# Minibinder design against an ArsR family transcriptional regulator

The target was an ArsR family transcriptional regulator from the Bacteroidota/Chlorobiota group.

Target sequence: MSARPARLAVSDRTCVRPDSSADREAELQAVHRDALGNDHLVALSAYFTAASNETRLRMLYVLWRAGELCVCDLADLFEITQPAVSRHLKILREKAIVVARRDAQTLYYSVCTDNPFARLLVRLFEEQAASGVTLHLDGLTAPGDSPDA

Starting binder sequence: SYEDDIVNILYQLLRILLSLRRRYNLSKDELIRIAEELIEKIIESAPPDWDEEDEEEARKIFYFMFRFLKIFIRIFF

Modelled complex:
């Protein structure tokens, strides 16, 4: 490594610790940064990233509307291969946004309501559904604007 | 908590955007532009005791939130 970034840990020198040194100030800054939830930032960005894909977000909506579906149902609905569905579900499952339930030899996936981010997504889907906007998927489409149009 | 605050901000933004869409029949592109402006106002309203690193971390989270919101609007609005 040719150069380490000179991380600016400088704050103004109005700190009321008279025997404080640059080392003590750097320690306080590190504690402050941890308290601001550096792990929370990583978790939030990972949740948004997992949900920031059109196919995955549509899959989440369909799972919420249907309650649960297996890989073959999702593959049929989205007209993609089962391995492609499984790849999307793996990403969501790794973040605990979806869960799998076994029934005999079949896995059924559903939105994990124990996950606070997944609960947010459900609230967003509920607000959107109340708006009357139609999502064009067979058997899961709610016509939202037909009587008022 | 900080996570709960960001989640609540996103929820309130969506409710505002849905209301504006219903009331004014705005396009998706107009709603996305309004969402960006609202997020910038939230960032500009940051507490005065935030240092530059606090502000940079918040901007990163709002960046990911806005990217998510654009996709959500294009799909569901």
């Amino acid at each position: 490594m040719s150069a380490r970034p000179a991380r600016l840990a400088v704050s103004d020198r109005t700190c009321v610790r008279p025997d404080s040194s640059a080392d003590r100030e750097a320690e306080l800054q590190a504690v402050h940064r941890d308290a601001l939830g550096n792990d929370h930032l990583v978790a939030l960005s990972a949740y948004f990233t997992a949900a920031s894909n059109e196919t995955r977000l549509r899959m989440l909506y369909v799972l919420w509307r249907a309650g649960e579906l297996c890989v073959c149902d999702l593959a049929d609905l989205f007209e993609i291969t089962q391995p492609a569905v499984s790849r999307h579900l793996k990403i969501l499952r790794e973040k605990a946004i979806v869960v799998a339930r076994r029934d005999a030899q079949t896995l059924y996936y559903s939105v994990c309501t124990d996950n606070p981010f997944a609960r947010l997504l459900v609230r967003l889907f509920e607000e959107q559904a109340a708006s009357g906007v139609t999502l064009h998927l067979d058997g899961l489409t709610a016509p939202g604007d037909s009587p008022d149009a | 908590s900080y996570e709960d605050d960001i989640v609540n901000i996103l929820y309130q933004l969506l409710r505002i955007l849905l209301s504006l869409r219903r009331r004014y029949n705005l396009s998706k592109d107009e709603l996305i532009r309004i969402a960006e402006e609202l997020i910038e106002k939230i960032i500009e309203s940051a507490p005065p005791d935030w240092d530059e690193e606090d502000e940079e971390e918040a901007r990163k989270i709002f960046y990911f939130m806005f990217r998510f919101l654009k996709i959500f609007i294009r799909i569901f609005f």

All structures and binding outcomes described here were computed, and none was measured.

## Round 1: L10I and F72M

Binder L10, in helix 1, touched target F48, L120 and L124, while binder F72, in helix 3, met target L57, L124, F125 and Q128. Against the starting design, the predicted outcome was a large loss. The variant could not be placed reliably, so damage to the hydrophobic fit was only an inference.

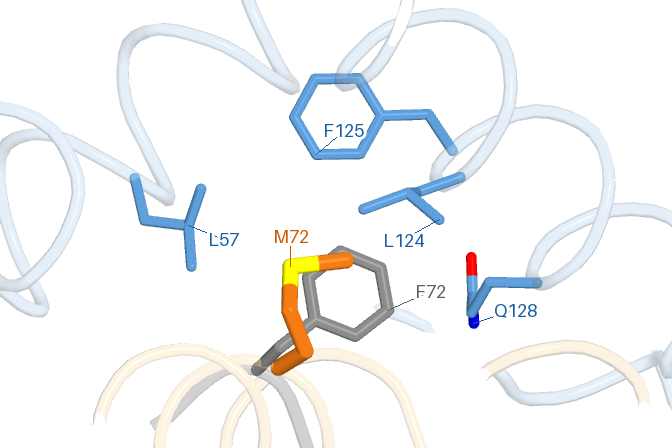
F72M is overlaid on the earlier pose, with the old side chain gray, the new one orange, and target L57, L124, F125 and Q128 blue. Only one of the repeated predictions is pictured each time, with dashes for its possible hydrogen bonds; the text counts only contacts that most of the models share.

## Round 2: L10V, E53L and F77S

Binder L10 lay against target F48, L120 and L124, binder E53 had no stable partner, and binder F77 grazed target V133. Scoring suggested poorer binding. No dependable complex emerged, though valine may have been too short to replace leucine.

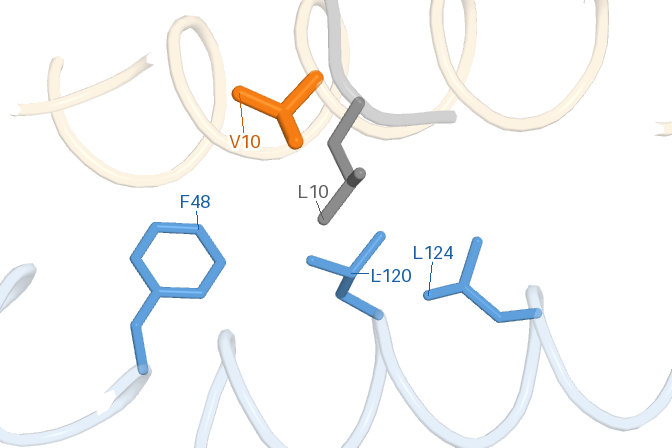
L10V is overlaid on the earlier pose beside target F48, L120 and L124.

## Round 3: L14I, F72H and F76Q

Binder L14 touched target L124 and E127. Binder F72 and F76 shared target L57, F125 and Q128, with the latter phenylalanine also reaching target Y61 and L135. The mutations shifted predicted binding sharply for the worse. The pose was uncertain, but polar replacements probably suited this largely nonpolar patch badly.

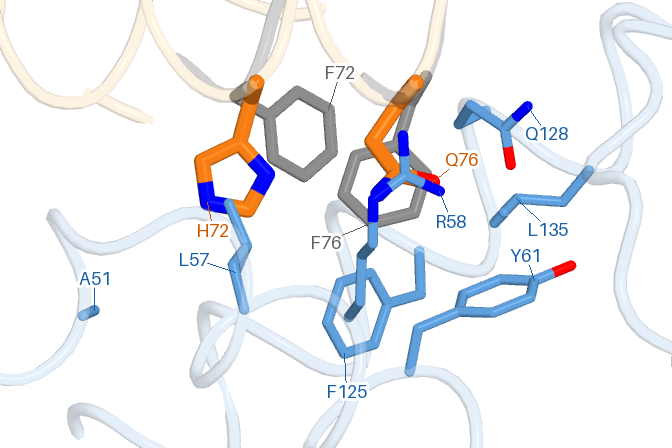
F76Q and F72H are overlaid on the earlier pose near target L57, Y61, F125 and Q128.

## Round 4: I6F, L10F and F68M

Binder I6, L10 and F68 converged on target F48, and F68 also touched target A51, L57, L121 and L124. The variant was modelled as a severely compromised binder and had no trustworthy pose. All the replacements were hydrophobic, suggesting that this cluster also depended on shape.

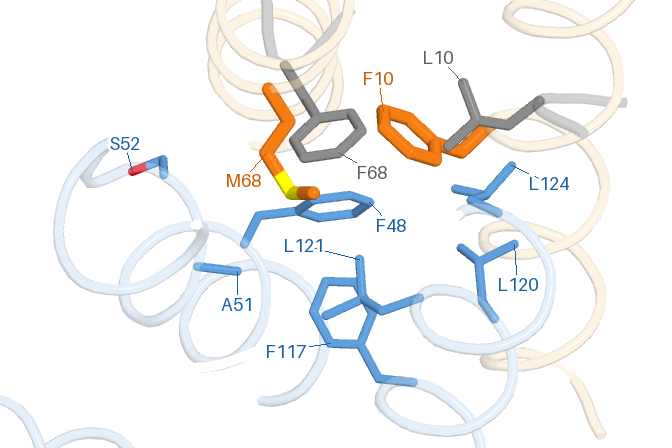
F68M and L10F are shown with target F48, A51, L120, L121 and L124.

## Round 5: E3V and E53Y

Binder E3 rested on target H40 and L44, whereas binder E53 made no lasting contact. Given these mutations, the binder was expected to bind worse. Without a reliable structure, contacts could not explain the loss.

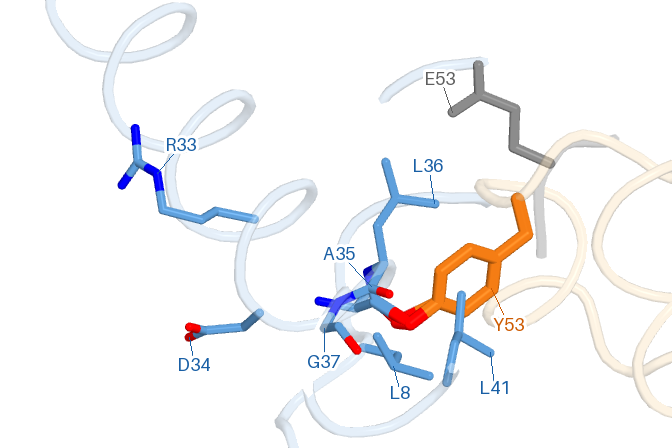
E53Y is shown with target R33, D34, L36 and L41.

## Round 6: Y11E and E53D

Binder Y11 lay against target R123 and hydrogen-bonded to target E127, while binder E53 had no regular partner. The predicted outcome was a wash, and the starting design remained the running best.

The new E11 formed a salt bridge with target R123, and binder D53 stayed unengaged. The pose moved, separating binder L10 from target F48. The charge pair may have offset the lost interactions.

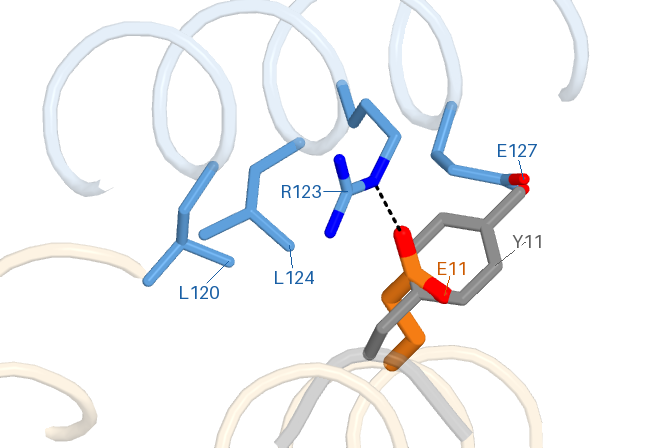
Y11E is shown with target L120, R123, L124 and E127.

## Round 7: L18Q, E57K and F68M

Binder L18 touched target E127 and S131, binder E57 touched target L41, and binder F68 sat in the hydrophobic patch around target F48. Scoring suggested much poorer binding, with no clear pose. F68M had also appeared in round 4, hinting that the ring mattered, but it was never tested alone.

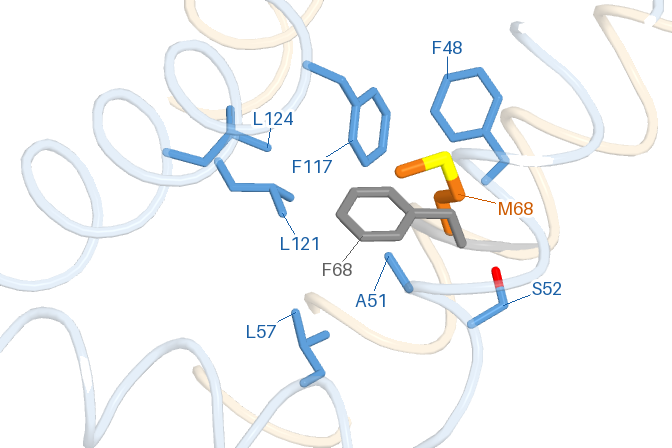
F68M is overlaid on the earlier pose among target F48, A51, L57, L121 and L124.

## Round 8: P47T, F64K and F76L

Binder P47, in a loop, had no consistent target contact. Binder F64 touched target S45 and F48, and binder F76 touched target L57, Y61, F125, Q128 and L135. These mutations shifted predicted binding strongly for the better, and all were carried into the new running best.

Binder K64 hydrogen-bonded to target S45 and no longer touched target F48. Binder L76 gave up packing against target Q128 but kept its backbone hydrogen bond to that residue and its other partners. Binder T47 remained unengaged, and the pose shifted, with binder Y2 now meeting target L41. Lysine may have suited the serine hydroxyl better than a phenyl ring did, while leucine preserved a nonpolar fit. Their separate contributions, and that of P47T, were unknown.

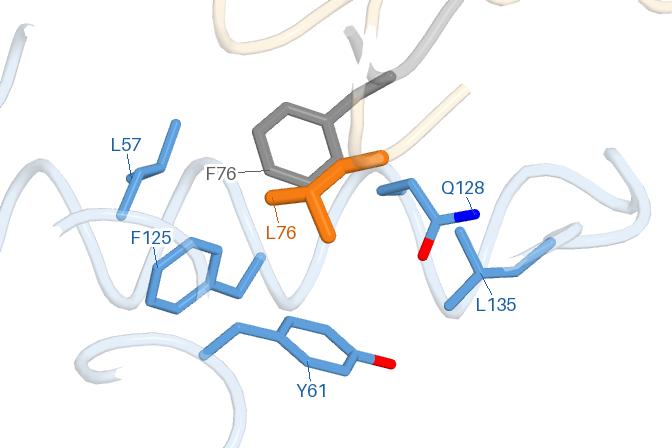
F76L is shown with target L57, Y61, F125, Q128 and L135.

## Round 9: V7A, F68H and F72Y

Binder V7 touched target L120, while binder F68 and F72 together covered a surface including target F48, L57, L124 and F125. The variant behaved computationally as a much weaker binder. Its placement was unresolved, but burying polar ring atoms or shortening the valine could have been costly.

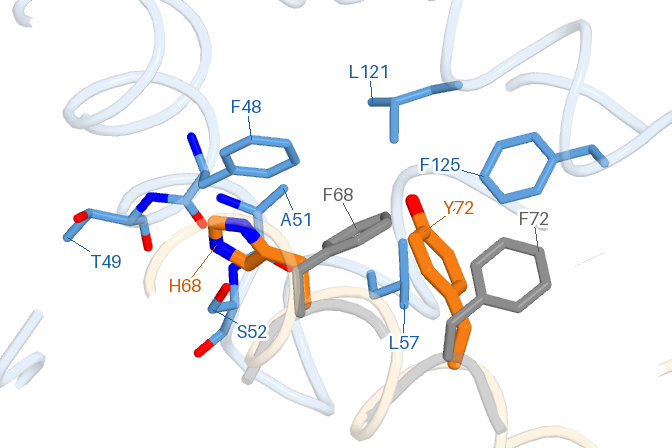
F72Y and F68H are overlaid on the earlier pose near target F48, L57, L121 and F125.

## Round 10: Y11E, L13H and I75V

Binder Y11 engaged target R123 and E127, binder L13 had no stable target contact, and binder I75 touched target E54, L57 and R58. With these mutations, the binder was expected to bind far worse.

Binder E11 paired with target R123 and touched target L120. Binder V75 kept the isoleucine's partners, but binder F68 lost target L57. Since Y11E had been tolerated in round 6, L13H was a plausible suspect. The histidine found no target partner but might have disturbed the binder's own fold.

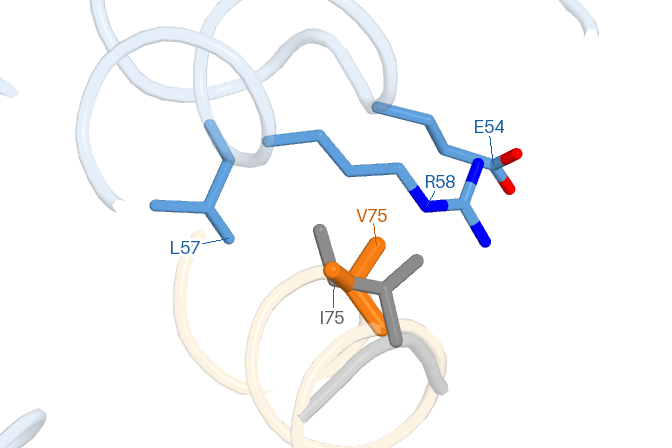
I75V is shown near target E54, L57 and R58, with the old binder overlaid on the new pose.

## Round 11: R21H and L76Y

Binder R21 touched target V133, and binder L76 nestled among target L57, Y61, F125 and L135. Relative to the running best, the predicted outcome was a large loss. No credible pose was found. Both phenylalanine and leucine had fitted at position 76, so tyrosine's hydroxyl may have been unwelcome, although R21H could also have been responsible.

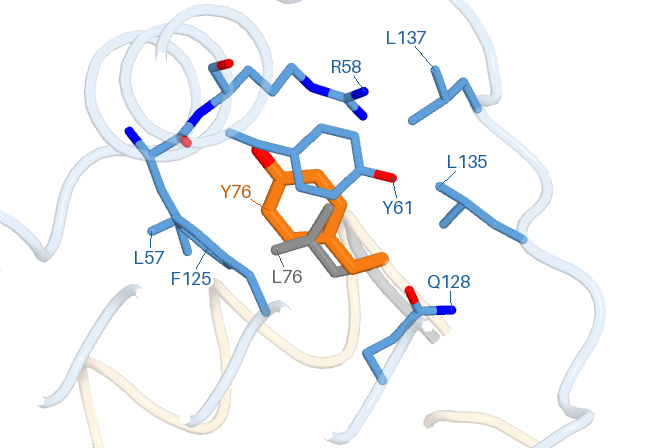
L76Y is overlaid on the earlier pose among target L57, Y61, F125 and L135.

## Round 12: R22F, E57P and I75L

Binder R22 hydrogen-bonded to the backbone of target S131, binder E57 touched target L41, and binder I75 met target E54, L57 and R58. Scoring suggested poorer binding.

In a shifted pose, binder F22 touched target G132, binder P57 touched target N38, and binder L75 kept the same neighbours. Binder R67 gained target S52, but binder E3 lost its hydrogen bond to target H40 and binder R15 its salt bridge to target E127. Proline, lacking a backbone hydrogen-bond donor, may have distorted helix 3.

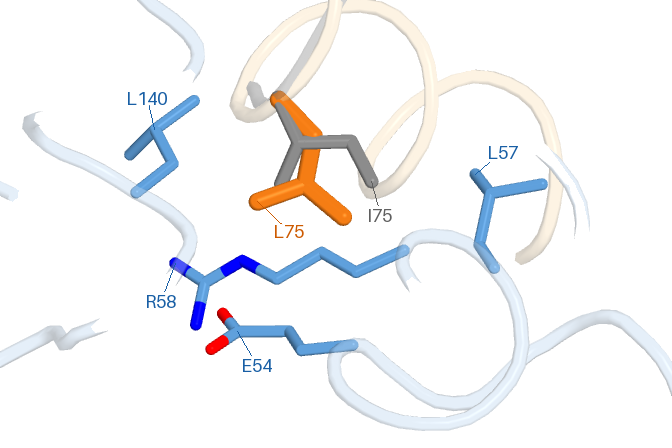
I75L is shown near target E54, L57 and R58, with the old binder overlaid on the new pose.

## Round 13: I71T and I75V

Binder I71 lay against the polar target residues S52, N53 and E54, and binder I75 against target E54, L57 and R58. The pair shifted predicted binding favorably, and both mutations joined the running best.

Binder T71 hydrogen-bonded to the backbone of target S52 and touched target E54 and L57, while binder V75 kept only target E54 and R58. Binder F68 gained a backbone hydrogen bond to target S52, and binder I6 and F72 regained target F48 and Q128, respectively. Threonine's hydroxyl probably suited this polar edge, and the smaller side chains may have let the helix settle closer. Neither mutation was isolated.

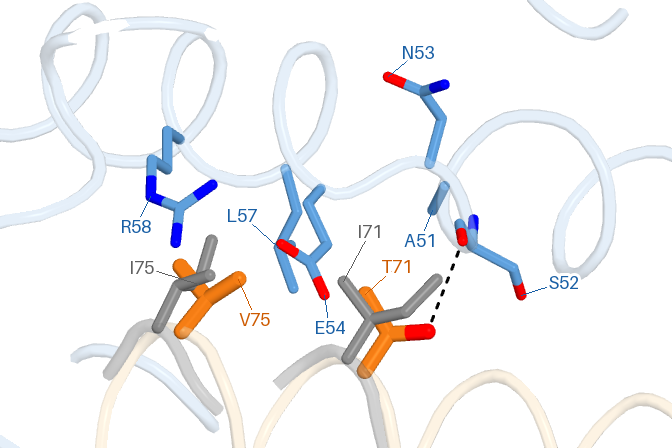
I75V and I71T are shown with target S52, N53, E54, L57 and R58.

## Round 14: L14Q and L18H

Binder L14 touched target L124, and binder L18 lay along target E127, Q128, S131 and V133. The variant was modelled as a greatly impaired binder.

Both new side chains hydrogen-bonded to target Q128, and binder Q14 also bonded to the backbone of target L124. However, binder R21 lost target V133 and binder F68 lost target L57. The added bonds may not have repaid the cost of removing polar groups from water.

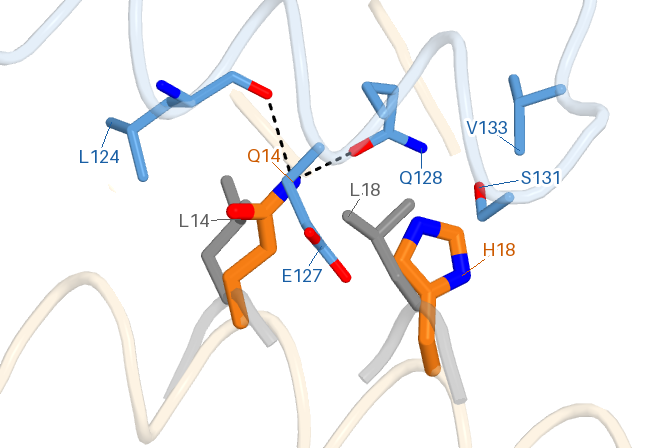
L18H and L14Q are shown with target L124, E127, Q128, S131 and V133.

## Round 15: R22I and F72W

Binder R22 only brushed target S131, G132 and V133, while binder F72 sat against target L57, L124, F125 and Q128. Given this pair, the binder was expected to bind much worse.

Binder I22 reached target V133, and binder W72 kept the hydrophobic partners while hydrogen-bonding to target Q128. Yet binder L10, L18 and F68 lost target L124, E127 and L57, respectively. The larger ring may have displaced its neighbours.

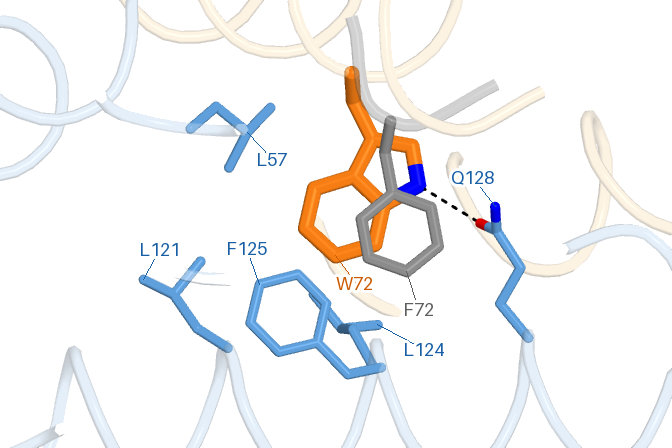
F72W is shown with target L57, L121, L124, F125 and Q128.

## Round 16: V7I, L18I and F77L

Binder V7 touched target L120, binder L18 met target E127, Q128, S131 and V133, and binder F77 skimmed target V133 through L135. The predicted outcome against the running best was a loss.

Binder I7 added target L44 and P116, but binder I18 and L77 made only glancing contacts. Binder L10 and Y11 gained target L120, while binder L10 and F68 lost target L124 and binder F72 lost target F125. The gains apparently did not compensate for looser central packing.

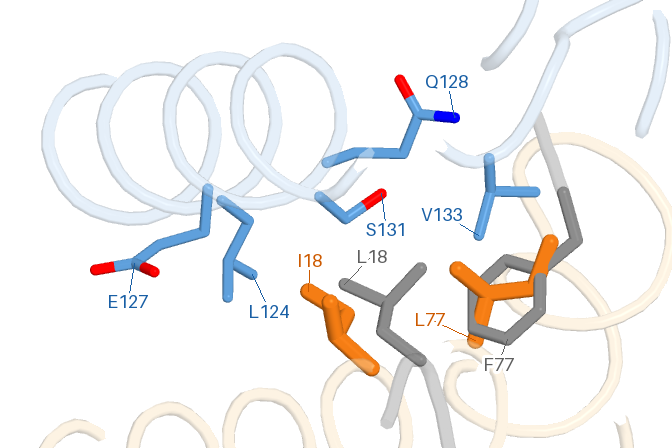
L18I and F77L are shown with target L124, E127, Q128, S131 and V133.

## Round 17: R15K and R22K

Binder R15 formed a salt bridge with target E127, and binder R22 lightly touched target S131 through V133. Scoring suggested essentially unchanged binding, and neither mutation was kept. Binder K15 touched target E127 without the bridge, and binder K22 grazed target S131. That bridge seemed dispensable, at least with the positive charge retained.

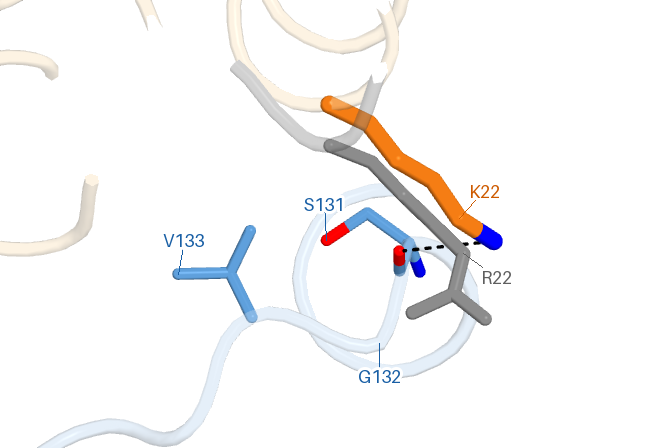
R22K is shown with target S131, G132 and V133.

## Round 18: V7I, L10A and R22K

Binder V7 touched target L120, binder L10 spanned target F48 and L124, and binder R22 sat at the rim. The mutations shifted predicted binding steeply downward.

Binder I7 added target L44, P116 and F117, binder A10 kept only target F48, and binder K22 had no lasting contact. As the pose moved, binder Y2 and Y11 gained partners, but binder L18 lost target Q128 and S131, and binder F68 lost target L57. Alanine probably underfilled the leucine's space, though V7I may have contributed.

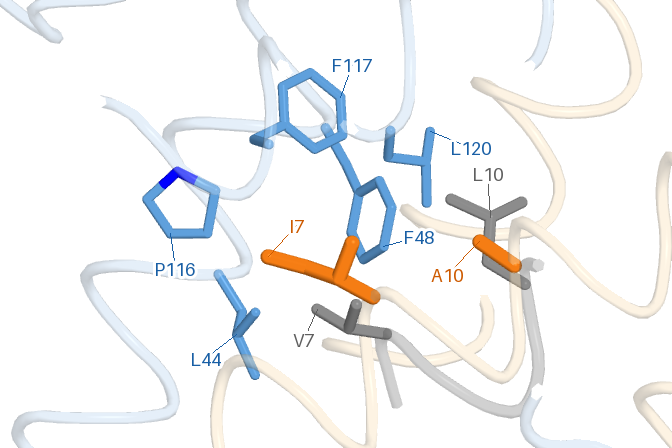
V7I and L10A are shown near target L44, F48, P116, F117 and L120, with the old binder overlaid on the new pose.

## Round 19: I61P and V75W

Binder I61 touched target L41 and L44, and binder V75 touched target E54 and R58. The variant was predicted to be a far poorer binder and could not be positioned with confidence. Proline may have disrupted helix 3, and tryptophan may have crowded its end.

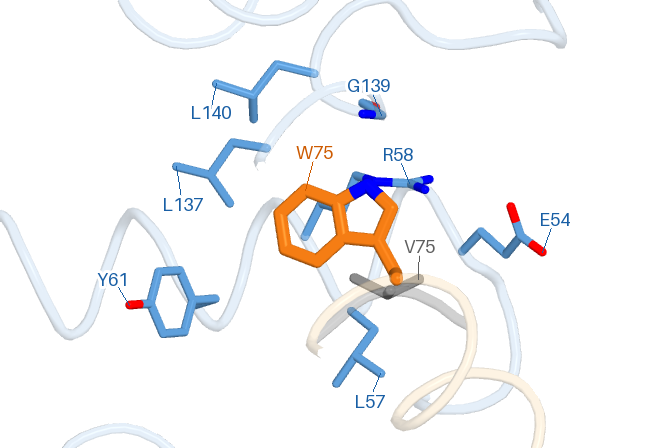
V75W is overlaid on the earlier pose near target E54, L57, R58 and Y61.

## The final design: P47T, F64K, I71T, I75V and F76L

The overall best was the round 13 design, which also carried the round 8 mutations. Its interface was modelled with confidence, and its predicted binding was far better than that of the start.

Final binder sequence: SYEDDIVNILYQLLRILLSLRRRYNLSKDELIRIAEELIEKIIESATPDWDEEDEEEARKIFYKMFRFLKTFIRVLF

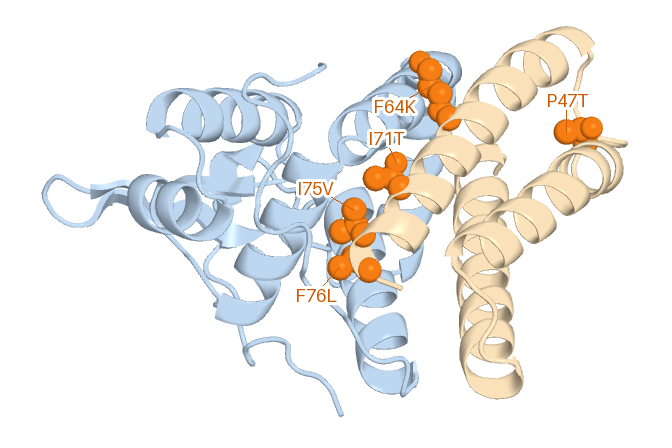
The final complex shows the target in pale blue and the binder in pale orange, with side chains changed from the start as orange spheres.

## What this target wanted from a binder

The predictions favored a closely fitted hydrophobic face on helices 1 and 3. Binder L10, L14, F68, F72 and L76 covered target F48, L57, L124 and F125. Binder I6, V7, I61 and M65 extended that face at one end, and L18 at the other. The best model had leucine at binder positions 10, 14, 18 and 76 and phenylalanine at 68 and 72.

At the edges, the predictions favored hydrogen-bond donors, with binder K64 facing target S45 and binder T71 facing the backbone of target S52, alongside a compact valine at binder position 75. They tolerated glutamate at binder position 11 in one setting, and lysine at 15 and 22.

The predictions disfavored variants with polar, oversized or undersized residues in the hydrophobic centre, or with proline in helix 3. Extra hydrogen bonds did not rescue designs that lost central packing, and every variant seen to separate binder F68 from target L57 was predicted to bind far worse. Because mutations always came in groups, these preferences for individual positions remained inferences.